The target is a tetratricopeptide repeat protein from Steroidobacter.

Target sequence: MPEPVPAPVVREPTLSPASRALVNQAQIQLQSKNYPVAASSIERALRIEPGNPLLWIELGKVRQAEGNYVQAENMGRKAASMSVNAPRANSAAWSLIAESLRARGKNVQAREAELRAQGVR

Starting nanobody sequence: QVQLQESGGGLVQAGGSLRLSCAASRSTSDFNLMNWYRQPPGMQRELVATIAIDGNTGYADSVKGRFTISRDRARNTVYLQMNSLKPEDTGVYYCNANLNDIFSVRSKRYWGQGTQVTVSS

The two are predicted to dock like this:
């Protein structure tokens, strides 16, 4: 009879006020399809908070919008590695991975990423 | 469910002013971006102005200096103040909102029904 595993401590990340302002700027630029400027804003936020998985997800969204699905997947995997104790952030990271894989026609891998986004291992 | 209702459109002489309103059925703090689009006769819908949750704004080049987007949080309403109107500003103006969910890869977007603005010579 295996011993019960203690529940992990859930610590969802937030954005600092400086990072939130930069993300908002990036989102405005994304709507105008200004991908280099949008990415630059997120990269500035990453220099402030390099360990925040939400910022890697936001950068991945920019890469996805410009059609750079390989980089979008890589950003998603970076975020996933940083969010093992943050189920909401981790789910968003795996959803980004899944969408990027589907865009590249890697449907089996995309389905596996979707299951991880739903919390299925 | 989100409902957006535009008002304030009408017929105005060139050089005149109008203020459009977009009343939201829920708090405007629930949206990371609220936007105004317009559809000129026979043309595709185009982005006119954006306001982010933190108050940052963005404008199409064709309206900079003449149009101002603003938000009244107490009334759950976003405004578009349109000054120095030109005949080329004629079109149906739509309110649009992006749901604020930092943990979602894809934002849900909501559209109003539109309000007609006609600028005569």
């Amino acid at each position: 009879m295996p011993e019960p595993v203690p529940a992990p401590v859930v610590r969802e990340p937030t954005l600092s006020p400086a990072s939130r302002a930069l993300v908002n700027q990036a989102q405005i630029q994304l709507q105008s399809k200004n991908y280099p400027v949008a990415a630059s804003s997120i990269e500035r936020a990453l220099r402030i908070e390099p360990g925040n998985p939400l910022l890697w997800i936001e950068l991945g969204k920019v890469r996805q919008a410009e059609g750079n699905y390989v980089q979008a997947e890589n950003m998603g995997r970076k975020a996933a590695s940083m969010s093992v104790n943050a189920p909401r952030a981790n789910s968003a990271a795996w959803s980004l991975i899944a969408e990027s894989l589907r865009a590249r026609g890697k449907n089996v891998q995309a389905r596996e990423a979707e299951l991880r986004a739903q919390g299925v291992r | 469910q989100v409902q957006l209702q535009e008002s304030g459109g009408g017929l105005v002489q060139a050089g005149g002013s109008l203020r459009l309103s977009c009343a939201a059925s829920r708090s405007t703090s629930d949206f990371n971006l609220m936007n105004w689009y317009r559809q000129p006769p026979g043309m595709q819908r185009e982005l006119v102005a954006t306001i982010a949750i933190d108050g940052n704004t963005g404008y199409a080049d064709s309206v900079k200096g003449r149009f101002t987007i603003s938000r009244d949080r107490a009334r759950n309403t976003v405004y578009l103040q349109m000054n120095s109107l030109k005949p080329e500003d004629t079109g149906v103006y739509y309110c649009n909102a992006n749901l604020n969910d930092i943990f979602s890869v894809r934002s849900k977007r909501y559209w109003g029904q539109g309000t007609q603005v006609t600028v005569s010579s």

All structures here are predicted, and every verdict on binding is computed from them rather than measured.

The first candidate swaps the binder's valine 105 to threonine and arginine 109 to histidine. Under these swaps, predicted binding is worse. Val105 had rested against the target's Ala92, Ser95 and Leu96, while Arg109 only grazed target Gln31. The candidate cannot be placed reliably, so its contacts are unknown. A hydroxyl may suit that largely nonpolar patch poorly, but either swap could be responsible. The starting design remains the current lead.

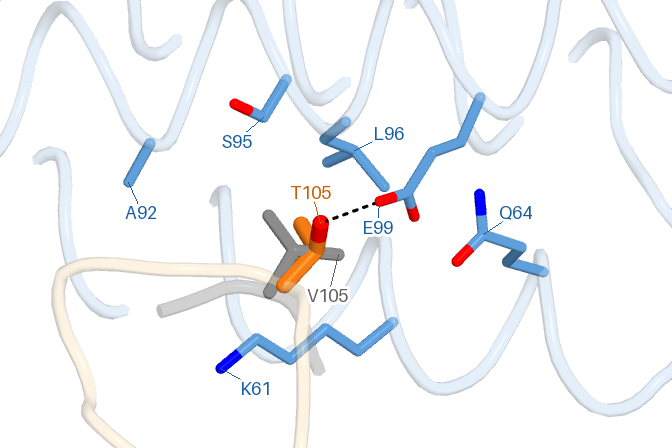
Valine 105 to threonine near target Ala92, Ser95 and Leu96, with the old side chain gray, the new one orange and target residues blue. Each close-up shows one of several predicted models, with close polar atoms joined by dashes; the description keeps to bonds found in a majority of the models.

With isoleucine 53 to leucine and threonine 57 to serine in place, the modelled binder appears to match the current lead. Leu53 gives up a marginal contact with target Asn24, and Ser57 brushes target Ile28 as threonine did. These conservative CDR2 swaps probably have little to disturb, and neither is kept.

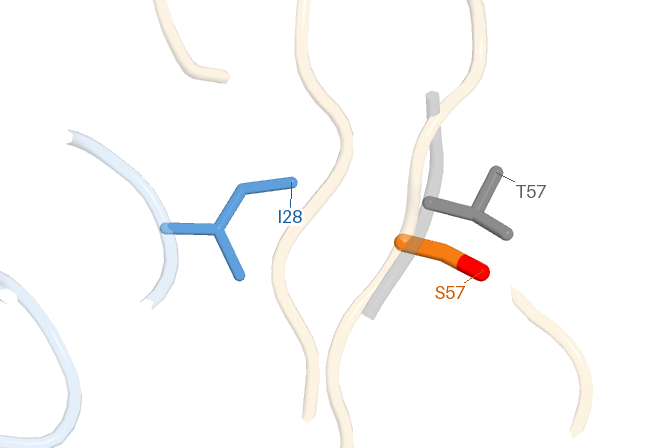
Threonine 57 to serine beside target Ile28.

With asparagine 35 to aspartate and phenylalanine 103 to leucine, the binder is predicted to underperform the current lead. Asn35 had hydrogen-bonded to target Gln31, and Phe103 had nestled among target Glu12, Leu54, Arg88 and Ala89. No dependable complex emerges. Aspartate lacks the amide's donor group and leucine lacks the ring's broad face, and either loss could matter.

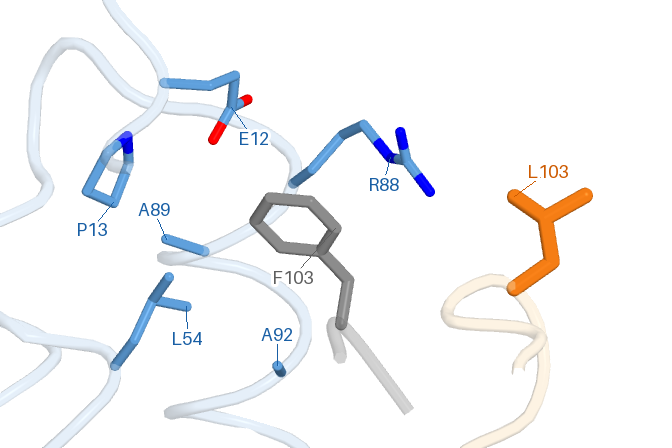
Phenylalanine 103 to leucine, laid onto the earlier design's pose, among target Glu12, Leu54, Arg88 and Ala89.

The binder bearing glycine 58 to tyrosine is predicted to engage the target more tightly than the current lead does. Glycine scarcely reached target Ile28, whereas the tyrosine ring lies against it, and binder Asn98 gains a hydrogen bond to target Gln31. Covering an exposed hydrophobic side chain plausibly explains the gain. This candidate becomes the current lead.

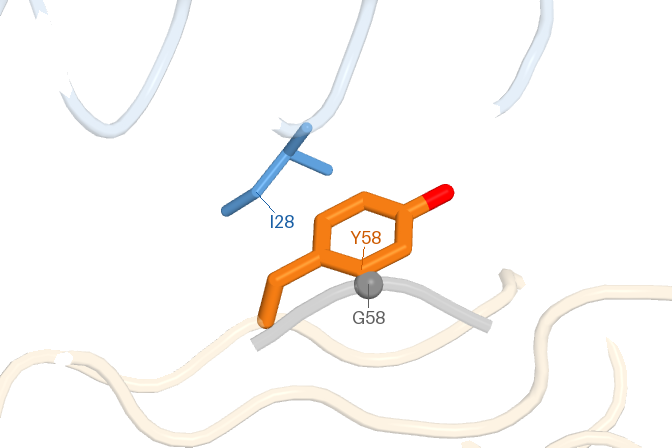
Glycine 58 to tyrosine beside target Ile28.

Swapping valine 105 to glutamine is expected to make a looser binder than the current lead. Gln105 still meets target Ser95 and Leu96, but trades packing against target Ala92 for a hydrogen bond to its backbone. That bond may not repay the cost of stripping water from a flexible amide and holding it still.

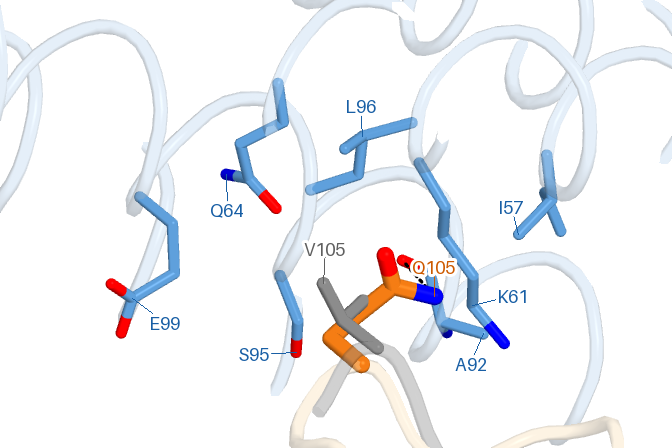
Valine 105 to glutamine near target Ala92, Ser95 and Leu96.

Under valine 105 to proline, computed binding is worse than the current lead's. Proline retains the contact with target Ser95 but loses Ala92 and Leu96. Being nonpolar is apparently not enough here, and the reach of valine's branched side chain seems to matter too. Valine stays.

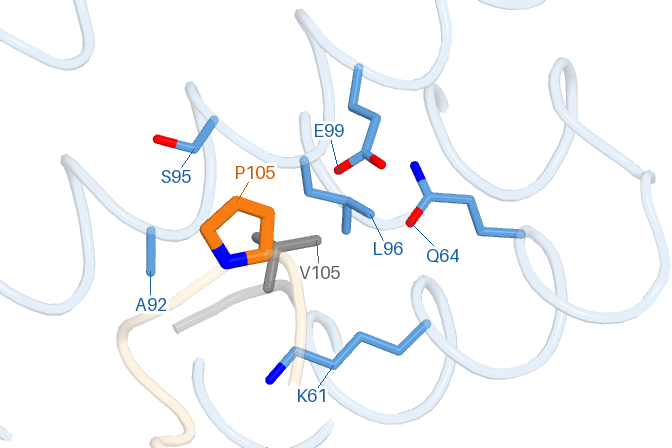
Valine 105 to proline near target Ala92, Ser95 and Leu96.

With asparagine 35 to arginine and asparagine 98 to glycine in place, the modelled binder appears to fall far short of the current lead. Both asparagines had hydrogen-bonded to target Gln31, and the candidate finds no convincing docked position. Arginine may crowd that site, while glycine removes a bonding partner and may loosen CDR3.

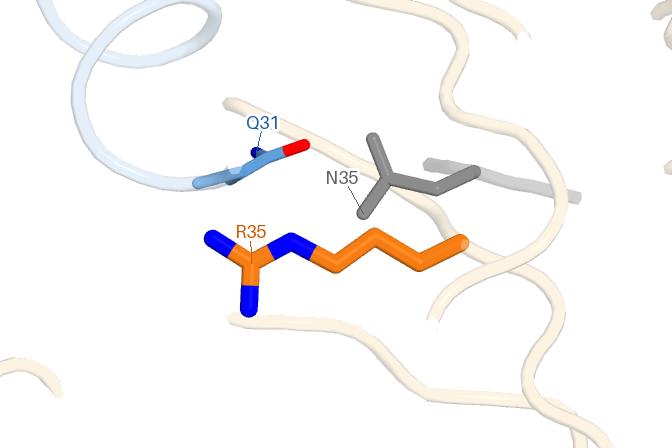
Asparagine 35 to arginine beside target Gln31.

With asparagine 98 to leucine and arginine 109 to serine, the binder matches the current lead in predicted binding. Leu98 loses the hydrogen bond to target Gln31 and only skims it, while Ser109 makes no lasting contact. Binder Thr50 now bonds to that glutamine, perhaps compensating. The Asn98 bond looks dispensable, but neither swap is carried forward.

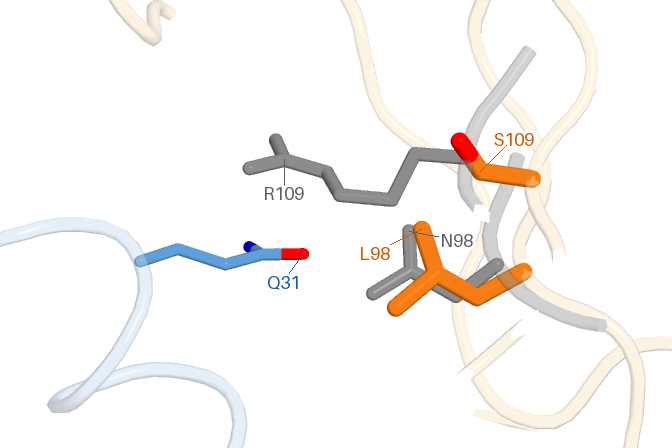
Asparagine 98 to leucine and arginine 109 to serine around target Gln31.

Swapping asparagine 98 to glutamine and isoleucine 102 to proline is predicted to make a tighter binder than the current lead. Gln98 only grazes target Gln31, where asparagine had bonded, and Pro102 takes over isoleucine's contact with target Leu54. Binder Asn100 settles against target Gln27, while binder Asn32 loses its hydrogen bond there. The contacts offer no clear explanation, though proline may stiffen CDR3 in a useful shape. Both swaps enter the current lead.

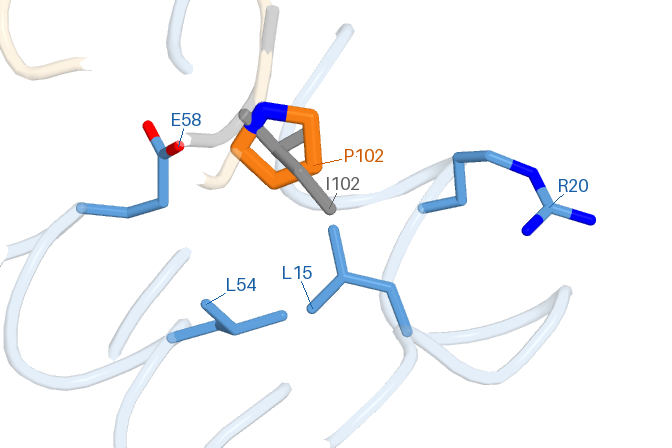
Isoleucine 102 to proline near target Leu15 and Leu54.

The binder bearing isoleucine 53 to histidine and phenylalanine 103 to isoleucine is computed to engage the target far less tightly than the current lead does. His53 loses a faint contact with target Asn24. Ile103 keeps target Leu54, Arg88 and Ala89 but no longer reaches Glu12. Binder Asn100, Pro102 and Val105 also lose packing, although binder Asp101 gains a salt bridge to target Arg88. The aromatic ring may help seat the whole loop, but a cost from histidine cannot be excluded.

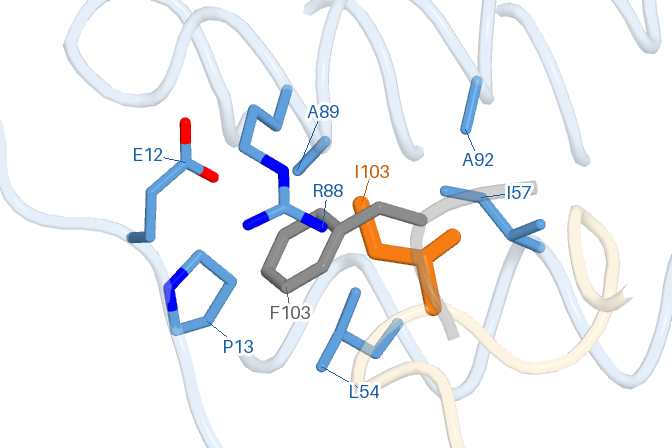
Phenylalanine 103 to isoleucine among target Glu12, Leu54, Arg88 and Ala89.

Under leucine 33 to asparagine and phenylalanine 103 to tyrosine, predicted binding is far worse than the current lead's. Leu33 had covered target Gln27 and Ile28, and Phe103 had occupied the site around target Leu54 and Ala89. Both swaps put polar groups where nonpolar ones packed, a plausible penalty, though there is no trustworthy structure to confirm it.

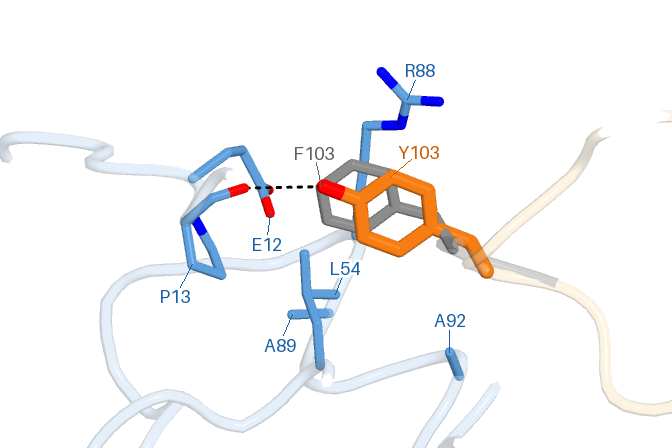
Phenylalanine 103 to tyrosine among target Glu12, Pro13, Leu54 and Ala89.

With leucine 33 to alanine and alanine 52 to methionine in place, the modelled binder appears to underperform the current lead by a wide margin. Leu33 had pressed against target Gln27 and Ile28, with Ala52 just touching the latter. The new arrangement is uncertain. Shortening leucine may leave a gap, while methionine may demand more room than position 52 offers.

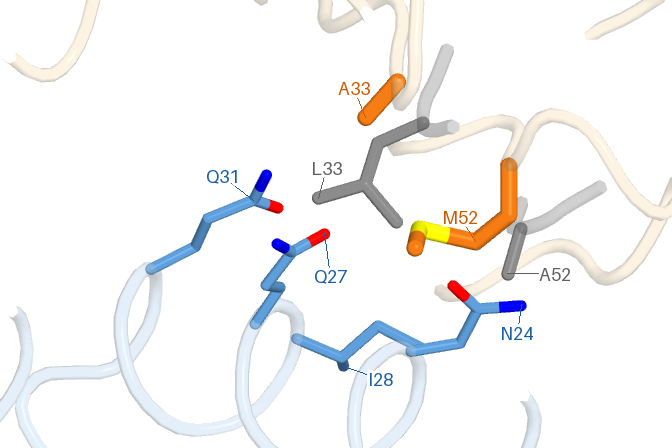
Leucine 33 to alanine and alanine 52 to methionine near target Asn24, Gln27, Ile28 and Gln31.

With asparagine 100 to leucine and valine 105 to proline, the binder is expected to underperform the current lead. Leu100 keeps target Gln27 and adds Asn24, but forfeits asparagine's hydrogen bond to target Glu58. Pro105 holds target Ser95 and Glu99 but again loses Leu96. Proline was unfavorable alone, so it probably contributes here, leaving leucine's effect unresolved.

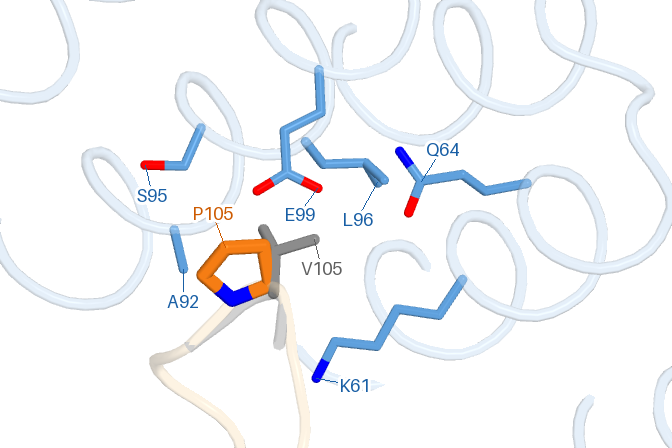
Valine 105 to proline near target Ser95, Leu96 and Glu99.

The binder bearing alanine 52 to glycine and arginine 106 to asparagine is predicted to hold the target more tightly than the current lead does. Gly52 lightly touches target Asn24 as well as Ile28, and Asn106 replaces a salt bridge to target Glu99 with a hydrogen bond. Binder Asn32 gains a backbone hydrogen bond with target Asn24 and recovers its bond to Gln27, while binder Asn100 and Val105 shed some packing. Removing a methyl group may let the target helix sit closer, though neither swap is tested alone. Both join the current lead.

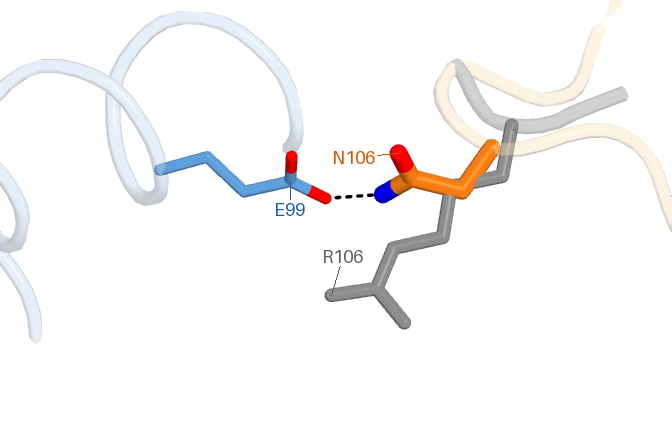
Arginine 106 to asparagine beside target Glu99.

Swapping asparagine 32 to glutamine and glycine 52 to leucine is expected to make a far looser binder than the current lead. Asn32 had bonded to target Asn24 and Gln27, with Gly52 lying close to target Asn24 and Ile28. No reliable binding geometry results. Glutamine may overshoot its partners, and leucine, like methionine earlier, may be too bulky for position 52.

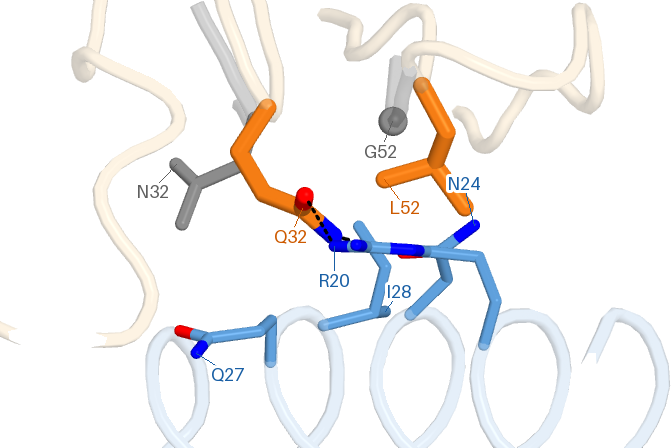
Asparagine 32 to glutamine and glycine 52 to leucine near target Asn24, Gln27 and Ile28.

Under phenylalanine 103 to tyrosine and asparagine 106 to arginine, computed binding is worse than the current lead's. Tyr103 preserves the ring's contacts and adds a hydrogen bond to the backbone of target Pro13, and Arg106 restores the salt bridge to target Glu99. However, binder Asn32 loses its bond to target Gln27. The local contacts do not explain the decline, but accommodating the hydroxyl may shift the binder.

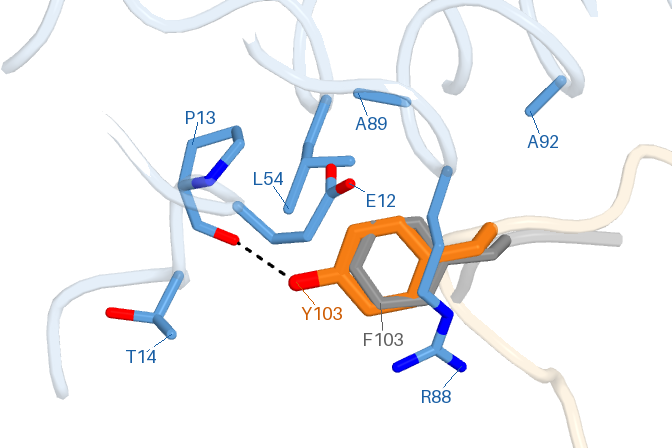
Phenylalanine 103 to tyrosine among target Glu12, Pro13, Leu54 and Arg88.

With asparagine 106 to arginine and serine 107 to proline in place, the modelled binder appears to outbind the current lead. Arg106 both lies against target Glu99 and forms a salt bridge with it, replacing asparagine's hydrogen bond. Pro107 brushes target Lys61, whereas serine had no consistent partner. Proline may steady the loop for arginine, though their contributions are not separated. Both swaps are kept.

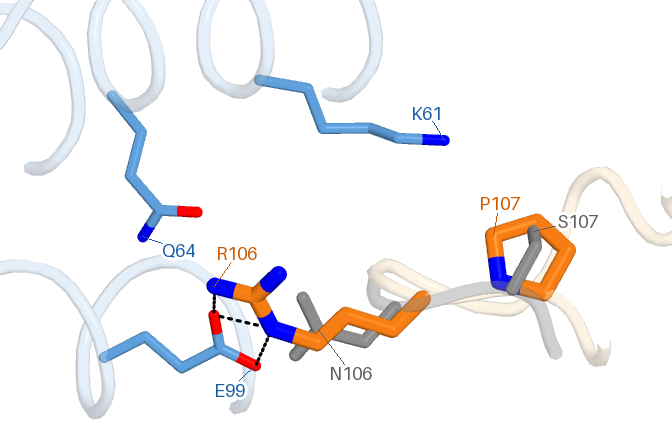
Asparagine 106 to arginine and serine 107 to proline near target Lys61, Gln64 and Glu99.

This candidate is the best overall and is predicted to bind far better than the starting design, with a confidently modelled interface. It carries Gly52, Tyr58, Gln98, Pro102 and Pro107, with position 106 back at its original arginine.

Final sequence: QVQLQESGGGLVQAGGSLRLSCAASRSTSDFNLMNWYRQPPGMQRELVATIGIDGNTYYADSVKGRFTISRDRARNTVYLQMNSLKPEDTGVYYCNAQLNDPFSVRPKRYWGQGTQVTVSS

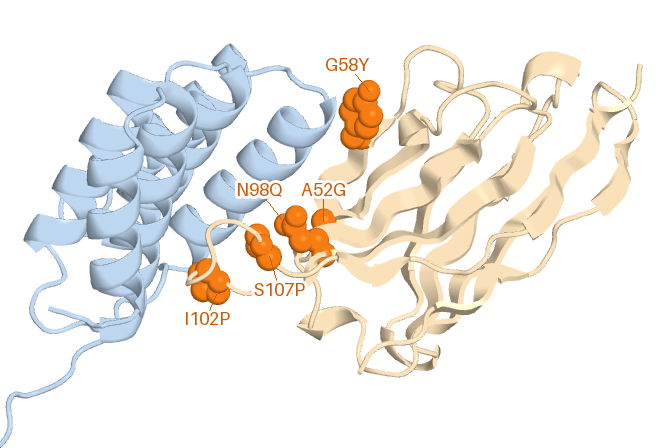
The final complex, with the target pale blue, the binder pale orange and side chains that differ from the start as orange spheres.

The predictions favor a binder that grips two areas of this target. Along the target helix from Asn24 to Ser32, they favor hydrophobic cover for Ile28, supplied by binder Leu33 and Tyr58. Short polar side chains surround that cover: binder Asn32 bonds to target Asn24 and Gln27, and binder Asn35 and Thr50 bond to target Gln31. Binder position 52 seems best kept tiny.

In the second area, the predictions favor a CDR3 with phenylalanine at 103 against target Leu54, Arg88 and Ala89, and compact, branched valine at 105 against target Ala92, Ser95 and Leu96. Binder Asp101 and Arg106 complement the charges of target Arg88 and Glu99, and prolines at 102 and 107 each accompany a predicted gain.

The clearest swaps to avoid are glutamine and proline at 105. Paired swaps also caution against replacing Phe103 or Leu33, placing a charge at 35, or adding bulk at 52. In these models, a new hydrogen bond alone is a poor reason to disturb a well-fitted nonpolar side chain.